# A helical minibinder against a Rhodococcus LuxR family regulator

The target was a LuxR family transcriptional regulator from Rhodococcus, and the sequence used may represent a single domain of the protein.

Target sequence: MTTASLDHLRPPQIHAVPGQAHPMARGLRRPHLSPREIEVLLHWLRCDSKNEVAAGLFLSIGTVNTHLARIRTKYRDVGRSAPTKAALVARAVQDGLIELHEL

The site centred on a hydrophobic helical surface formed by the target's Ala86, Ala87, Val89, Ala90, Val93 and Leu100. Around it lay Thr84 and Arg91, the stretch from Leu45 to Asp48, and the C-terminal tail ending at Leu103. All structures and binding outcomes described here were predicted computationally, and none was measured in an assay.

The starting design, a 66-residue minibinder: SERLRRLLIQQVYDEIREASKEETEEAQQLKAMAEEIISGPTDEEEFLERAKKFLDRALDFFDRVQ

Here is the predicted structure of the unmutated complex.
């Protein structure tokens, strides 16, 4: 399993990695999500429908879909595909974007 | 909620079954982890620890079988 949550964790350090681009602590590449993509992602993970996401963010459904597609592409580009909502939730937990207890 | 977290584990378990048409030892281990988490711990802290470990391993498995 490769993971990429380096920034929010500040791995303890000596064992491997920390700080910067030290992939060996977990060996994961982190997708570079924009603040807007993170906002869309977190709403999507908590909502039952894209209509709720669109309404809450004042976006069209088409714009929500465009952001989700970019998020999935960015995960795929770093070798960490997330083709389903369940996979995307798991990636977000893995990367520390949301904690499992917050679901 | 605890129910949503268990549903997430179940959904990832189902995806392992779909992705692993062959019964590899690794797929069997992942399925066993998920089953233990779904039916096992009553302590929330233990559940969350096991669930996170399972999710990390399941994602690694998906990355290798695609």
């Amino acid at each position: 399993m490769t993971t990429a949550s380096l920034d929010h964790l500040r791995p303890p350090q000596i064992h491997a990695v920390p700080g910067q681009a030290h992939p060996m602590a977990r060996g994961l590449r982190r997708p570079h999500l924009s603040p807007r993509e993170i906002e869309v992602l977190l709403h999507w993970l908590r909502c039952d429908s894209k209509n709720e996401v669109a309404a809450g963010l004042f976006l069209s459904i088409g714009t929500v879909n465009t952001h989700l597609a970019r998020i999935r592409t960015k995960y795929r580009d770093v070798g960490r595909s997330a083709p389903t909502k369940a996979a995307l939730v798991a990636r977000a937990v893995q990367d520390g974007l949301i904690e499992l207890h917050e679901l | 909620s605890e129910r949503l977290r268990r549903l997430l584990i179940q959904q990832v378990y189902d995806e392992i079954r779909e992705a692993s048409k062959e019964e590899t030892e690794e797929a069997q281990q992942l399925k066993a982890m998920a089953e233990e988490i779904i039916s096992g711990p009553t302590d929330e802290e233990e559940f969350l620890e096991r669930a996170k470990k399972f999710l990390d391993r399941a994602l690694d498995f998906f990355d290798r079988v695609q």

The binder presented helices 1 and 3 to this site. Each trial applied a few edits to the current lead, initially the starting design, and was compared with that lead.

## The helical face and its polar edge

Trial 1, E15N+L55I+D63T, gave a large loss in predicted affinity. In the lead, the binder's Glu15 had hydrogen-bonded to the target's Thr84, its Leu55 had rested on Ala90, and its Asp63 had formed a salt bridge with Arg91. The variant had no reliable pose, so its contacts could not be read. Removing two carboxylates and introducing β-branched residues, which suit helices less well, might each have contributed.

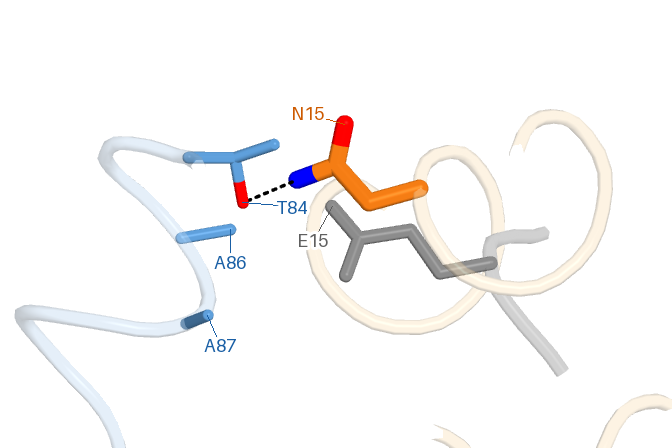
E15N beside the target's Thr84, Ala86 and Ala87, with the old side chain gray, the new one orange and target residues blue, as in all close-ups. Only one of the repeated predictions is pictured each time, with dashes for its possible hydrogen bonds; some don't hold up in repeat predictions, and the text doesn't count them.

With L8F+A51L+D63E in trial 2, modelled binding dropped sharply, and again the binder could not be placed with confidence. Its Leu8 had fitted against the target's Ala86 and Val89, Ala51 had grazed Leu100, and Asp63 had paired with Arg91. All three replacements were larger, which suggested crowding without identifying where.

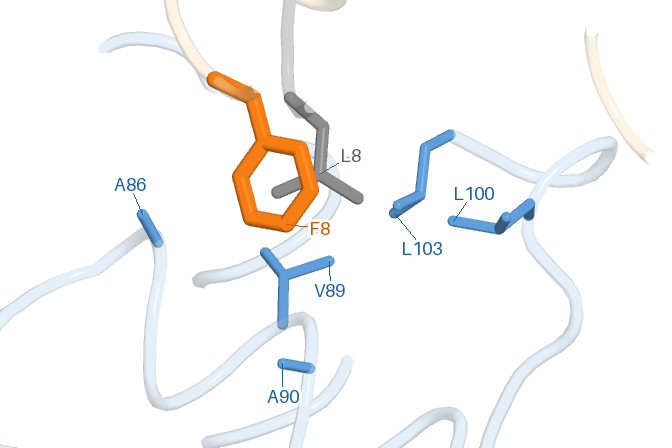
L8F with the target's Ala86, Val89, Ala90, Leu100 and Leu103.

## The binder's N-terminus and the target's tail

For trial 3, R5E+D60Q, the prediction was much weaker binding. The binder's Arg5 had hydrogen-bonded to the backbone of the target's Leu100 and His101 while lying against His101 and Leu103. Glu5, unable to donate such bonds, only packed against Leu100. Binder position 60 had no stable contact before or after. The thinner contact with the tail may have mattered in this setting, but an indirect effect of D60Q could not be excluded.

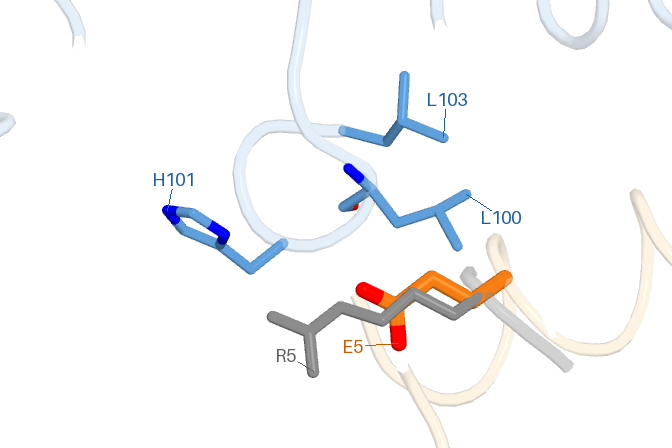
R5E beside the target's Leu100, His101 and Leu103.

Trial 4, S1V+L59Q, brought a clear loss in computed affinity. The binder's Ser1 had made a main-chain hydrogen bond with the target's Leu103, whereas Val1 merely leaned on it. Leu59 had covered the target's Ala90, Arg91 and Gln94, but Gln59 met Leu28 instead, in a shifted pose. The binder's Glu15 left Thr84 for a salt bridge with Arg91, Leu8 moved from Ala86 to Ala90, and Gln11 reached Ala87. A polar amide probably served less well than leucine in holding helix 3 in register.

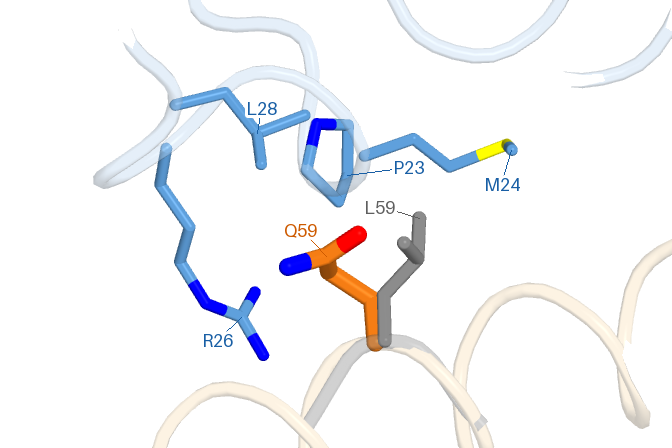
L59Q, with the old binder laid onto the new pose, near the target's Pro23, Met24, Arg26 and Leu28.

When trial 5 introduced L4M+R5M, predicted binding held about steady. Met4 gave up the binder's faint touch on the target's Leu103. Met5 lost the arginine's hydrogen bonds but lay against the target's Leu100 and Leu103. Those bonds were evidently dispensable, perhaps because nonpolar packing could stand in for them.

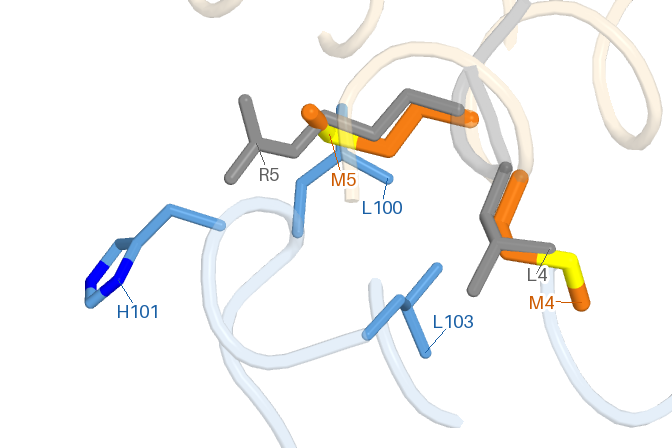
R5M and L4M with the target's Leu100, His101 and Leu103.

The call for trial 6, L4R+V12I, was a clear rise in predicted binding. The binder's Leu4 had only brushed the target's Leu103. Arg4 packed against it, formed a salt bridge with Asp48 and hydrogen-bonded to the backbone of Arg46. Arginine suited this corner, with an aliphatic stem for the leucine and a charged, hydrogen-donating tip for the polar groups beyond. Meanwhile, the binder's Ile12, one carbon larger than valine, turned a marginal contact with the target's Ala86 into proper packing. Either edit could have helped, and both were carried forward in the new lead.

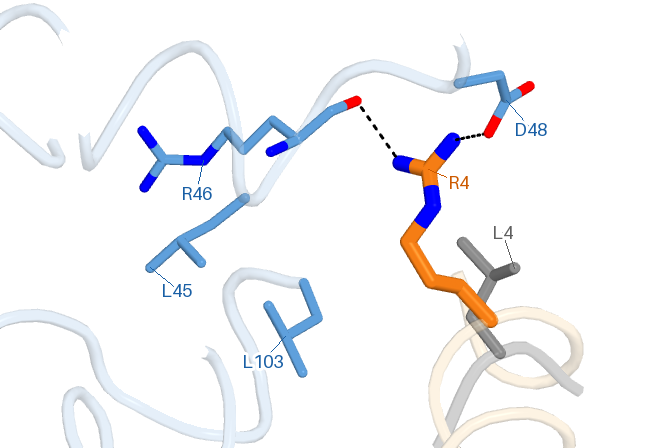
L4R among the target's Leu45, Arg46, Asp48 and Leu103.

Trial 7, S1V+R4E+L48Y, showed a steep loss in modelled affinity. The binder's Val1 and Glu4 held no lasting contact, so the links from those positions to the target's Arg46, Asp48 and Leu103 disappeared, and Arg5 also slipped off Leu103. The binder's Tyr48 still lay on the target's Leu100 and His101, as leucine had. Placing a carboxylate near the target's Asp48 was the likeliest problem, although it was not tested alone.

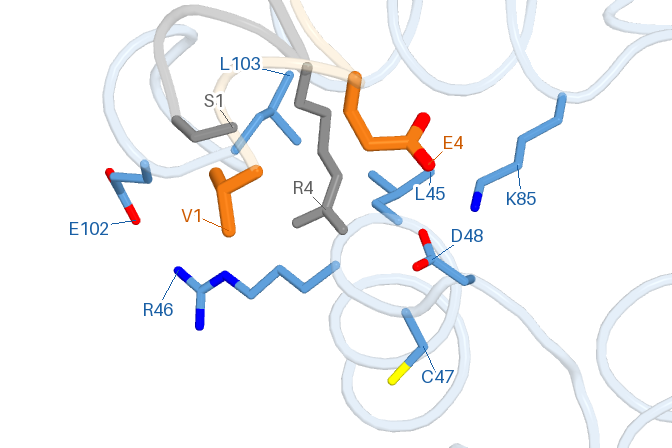
R4E and S1V with the target's Leu45, Arg46, Cys47, Asp48, Lys85, Glu102 and Leu103.

With R5E+Q11G+E15D in trial 8, computed binding rose clearly. The binder's Glu5 again kept only the target's Leu100. Gly11 skimmed Ala86 as glutamine had, and the shorter Asp15 preserved the hydrogen bond and packing with Thr84. The gains appeared elsewhere: the binder's Arg3 formed a salt bridge with the target's Asp48 and Arg4 settled against Arg46, although Leu55 eased off Ala90. Helix 1 may have seated slightly differently. Since R5E had also been part of the loss in trial 3, its value could not be judged apart from its companions. All three edits passed into the new lead.

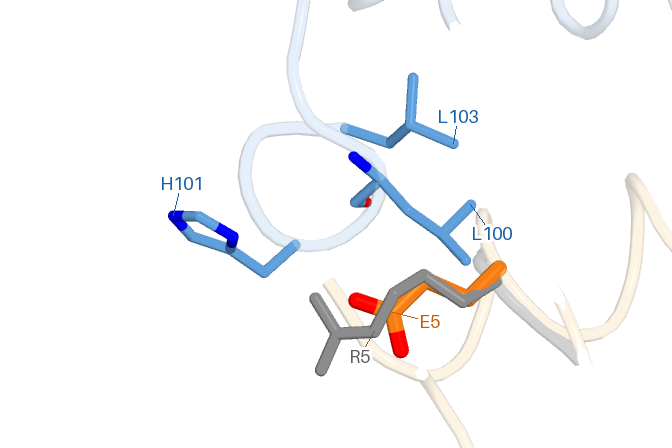
R5E next to the target's Leu100, His101 and Leu103.

## The central patch and its surroundings

For trial 9, L8K+I12V+K52L, predicted binding was far down, and no dependable pose emerged. The binder's Leu8 and Ile12 had together covered the target's Ala86, with Leu8 extending to Val89, while Lys52 had lain at the fringe of Glu99 and Leu100. Valine at position 12 had been compatible with a pose earlier, so suspicion fell more on Lys8, which would have brought a charge onto a nonpolar surface.

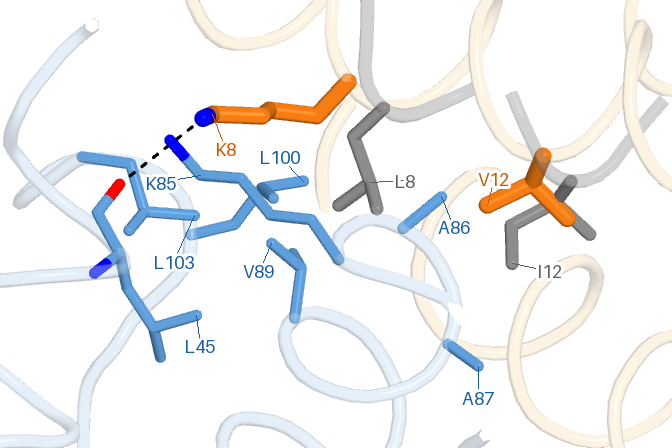
L8K and I12V with the target's Leu45, Lys85, Ala86, Ala87, Val89, Leu100 and Leu103.

Trial 10, P41V+E49R, produced essentially no change in predicted affinity. Neither binder position, one in a loop and one on helix 3, engaged the target before or after. That plausibly explained why even a charge reversal was tolerated, and the current lead stayed as it was.

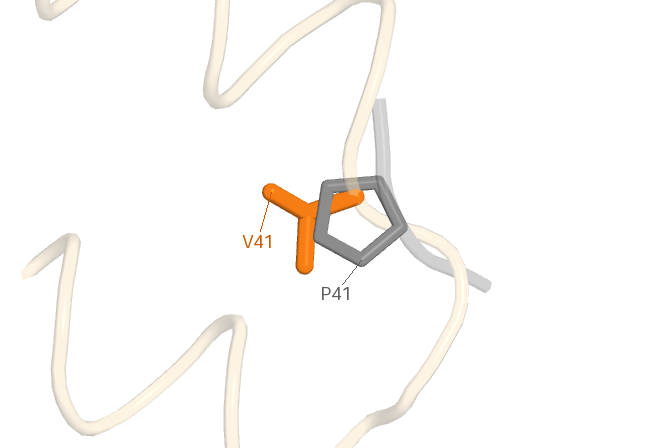
P41V, with no target residue close enough to be drawn.

When trial 11 made L48K+D63N, modelled binding fell appreciably. The binder's Leu48 had packed against the target's Leu100 and His101, but Lys48 scarcely reached Leu100. Asn63 exchanged the salt bridge with the target's Arg91 for hydrogen bonds to that residue and the Gly79 backbone. The binder's Lys52 picked up the target's Val93 and Glu99, and Glu5 bonded to the His101 backbone, while Arg4 lost its packing on Arg46. The new contacts apparently did not repay the loss of hydrophobic cover and the original ion pair.

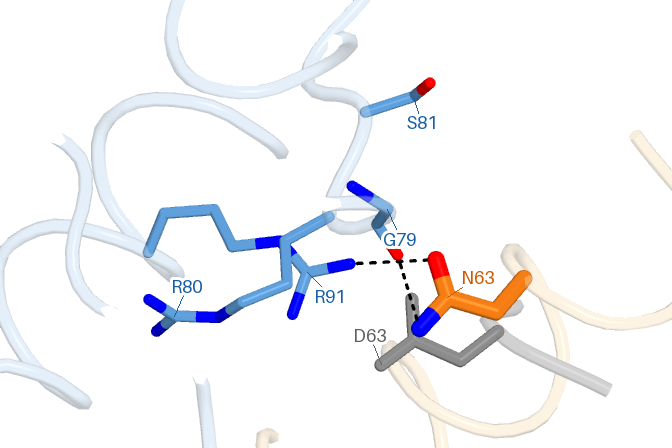
D63N with the target's Gly79, Arg80, Ser81 and Arg91.

The prediction for trial 12, E5R+G11F, was much weaker binding. The binder's restored Arg5 regained packing and a backbone hydrogen bond at the target's His101, and Phe11 pressed on Ala86, yet Arg3 lost its salt bridge with Asp48. Both edited residues made more contact than before, so their own contacts did not explain the result. The bulky ring may have nudged helix 1 out of position.

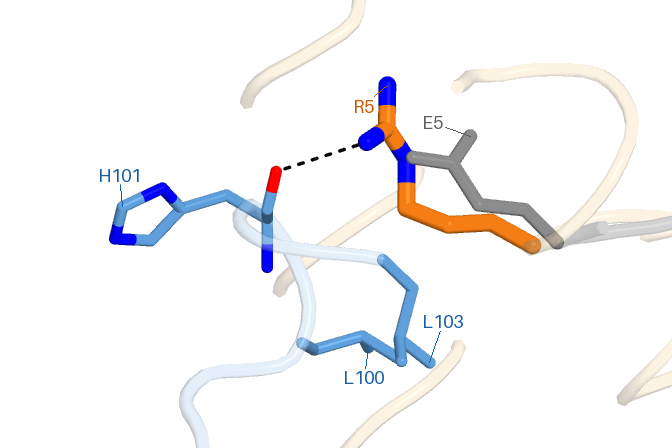
E5R with the target's Leu100, His101 and Leu103.

Trial 13, D56S+L59F, led to a large loss in computed affinity. The binder's Ser56 gave up what had been only a slight contact with the target's Gln94. Phe59 kept Ala90 and Arg91 but traded Gln94 for Ala87. Taken with the glutamine in trial 4, this hinted that binder position 59 needed leucine's shape as well as its hydrophobicity, though neither replacement came alone.

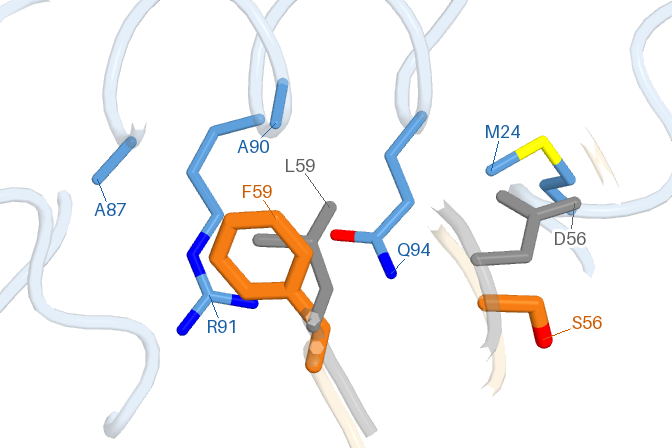
L59F and D56S with the target's Met24, Ala87, Ala90, Arg91 and Gln94.

With G11S+A51G in trial 14, predicted binding dropped heavily. The edited binder residues still only grazed the target's Ala86 and Leu100, respectively. Farther away, Leu55 gained the target's Val93, but Arg3 lost Asp48 and Arg4 no longer packed against Arg46. The local contacts gave little explanation. Glycine may have loosened helix 3, or serine may have altered the seating of helix 1.

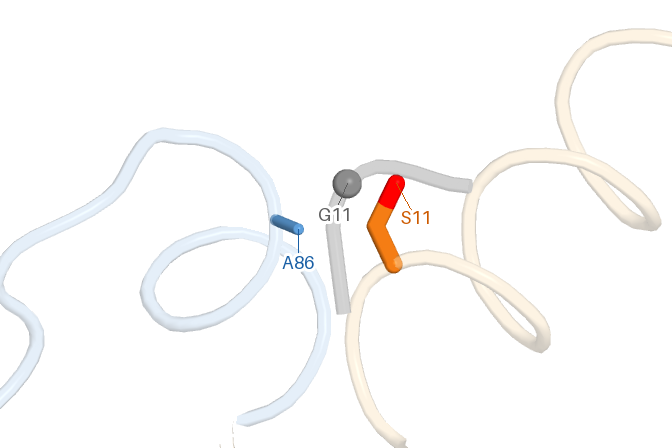
G11S beside the target's Ala86.

## Along helix 1

For trial 15, E5L+D15L+L59Q, expected binding was sharply down, with no trustworthy pose. In the lead, these binder positions had contacted the target's Leu100, Thr84 and the patch around Ala90, respectively. A leucine side chain could not reproduce Asp15's hydrogen bond, and Gln59 had already accompanied a displaced pose, so two separate supports may have been weakened together.

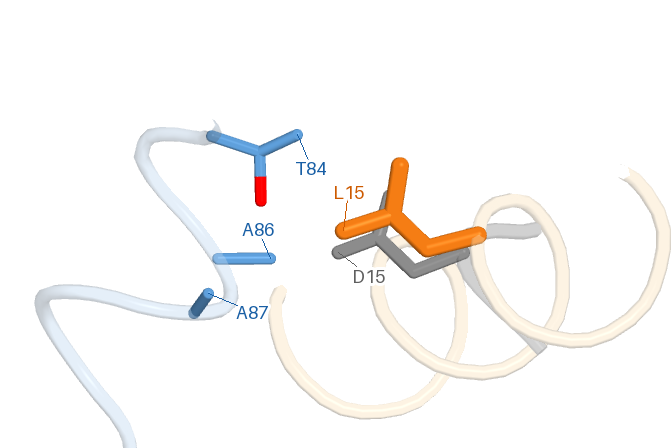
D15L, with the variant laid onto the earlier design's pose, near the target's Thr84, Ala86 and Ala87.

Trial 16, R3M+E5R+D15F, came out with a large loss in predicted affinity. The binder's Met3 touched the target's Asp48 without being able to form a salt bridge, and neither Arg5 nor Phe15 held a contact. The pose shifted: the binder's Arg4 left the target's Arg46 for the His101 backbone, Ser1 released Leu103, and Leu7 moved onto Lys85 and Ala86. Removing polar attachments at both ends of this stretch probably let helix 1 slide.

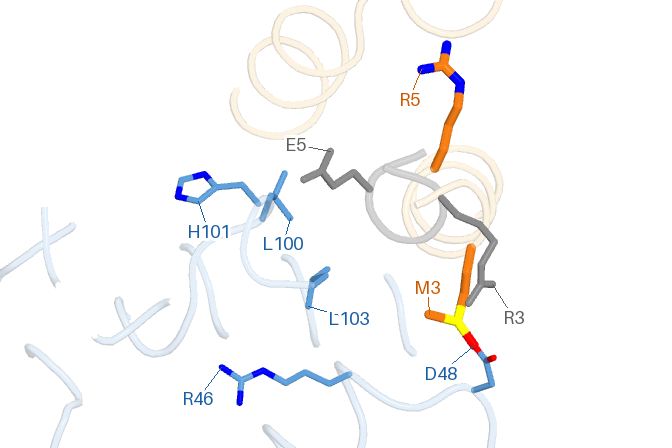
R3M and E5R with the target's Arg46, Asp48, Leu100, His101 and Leu103.

When trial 17 introduced R4K+G11R+L55M, modelled binding fell steeply. The binder's Lys4 kept the positive charge but lost the target's Arg46 and Asp48, and hardly reached Leu103. Arg11 only skimmed Ala86. Met55 packed more fully against the target's Ala90, Val93 and Leu100, and Lys52 gained Val93, but the binder's Ser1, Arg3 and Leu59 let go of Leu103, Asp48 and Gln94, respectively. Charge alone seemed insufficient at position 4, where arginine's broad guanidinium could bridge neighbouring acceptors, although Arg11 might also have disturbed the helix.

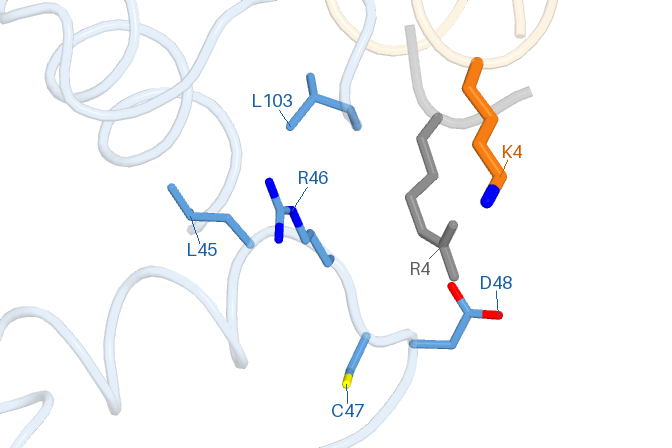
R4K with the target's Leu45, Arg46, Cys47, Asp48 and Leu103.

The call for trial 18, L8G+Q66R, was far weaker predicted binding, and the pose was left uncertain. Glycine removed the binder side chain that had covered the target's Ala86 and Val89, and added flexibility within helix 1. Arg66 replaced a glutamine that had hydrogen-bonded to the target's Ser81. The missing leucine seemed the more probable cause.

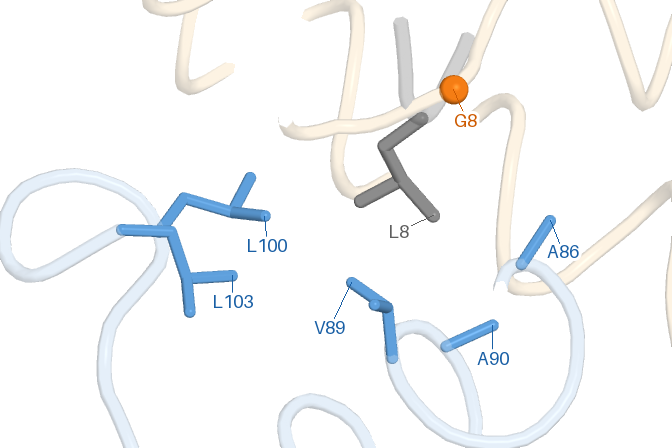
L8G with the target's Ala86, Val89, Ala90, Leu100 and Leu103.

Trial 19, L8M+L48K, gave a clear loss in computed affinity. The binder's Met8 retained the target's Val89 but not Ala86, and Lys48 again lost His101 and made only glancing contact with Leu100. Elsewhere, the binder's Leu55 gained the target's Ala90 and Val93, and Glu5 bonded to the His101 backbone. The setback resembled that of trial 11, pointing tentatively to the shared L48K. Methionine was the only replacement at position 8 to appear in a variant with a defined pose, perhaps because it was closest to leucine in size and character.

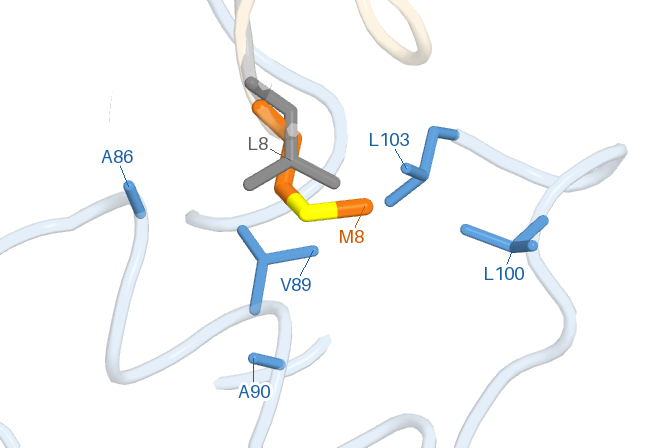
L8M with the target's Ala86, Val89, Ala90, Leu100 and Leu103.

## What the target favored

The best design overall came from trial 8 and carried L4R+R5E+Q11G+V12I+E15D. Its interface was confidently modelled, and it was predicted to bind far better than the starting design.

Final sequence: SERRERLLIQGIYDDIREASKEETEEAQQLKAMAEEIISGPTDEEEFLERAKKFLDRALDFFDRVQ

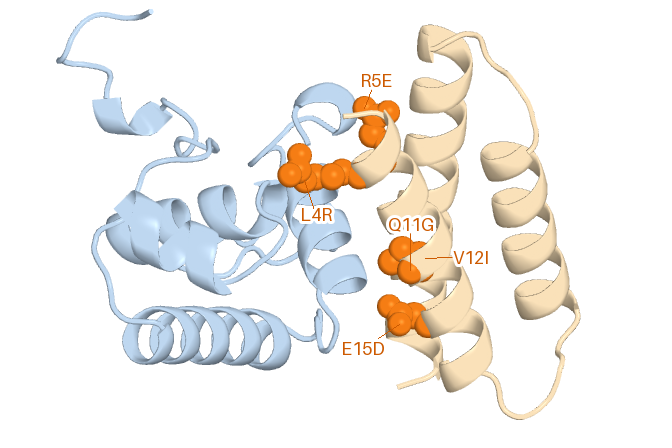
The whole final complex, with the target pale blue, the binder pale orange and the side chains that differ from the start shown as orange spheres.

Because edits always came in groups, preferences at single positions remained inferences. The predictions favored medium-sized aliphatic side chains across the centre of the site: the binder's Leu8 on the target's Ala86 and Val89, Ile12 on Ala86, Leu48 on Leu100 and His101, and Leu59 on Ala90, Arg91 and Gln94.

Around that core, they favored well-matched polar groups. The binder's Arg4 joined the target's Arg46, Asp48 and Leu103, supported by Arg3 at Asp48 and the Ser1 main chain at Leu103. Across the site, the binder's Asp15 held the target's Thr84, Asp63 paired with Arg91, and Gln66 reached Ser81. Position 5 appeared to depend on context, while positions 41 and 49 tolerated the changes tried.

The predictions argued against lysine, glycine or an aromatic ring at binder position 8, lysine at 48, and glutamine or phenylalanine at 59. They also disfavored replacing Arg4, even with lysine, removing the carboxylate at 15, or enlarging Gly11 once it was in place. Extra contacts elsewhere generally did not rescue predicted binding when the hydrophobic centre or the attachment at the target's Arg46 and Asp48 was weakened.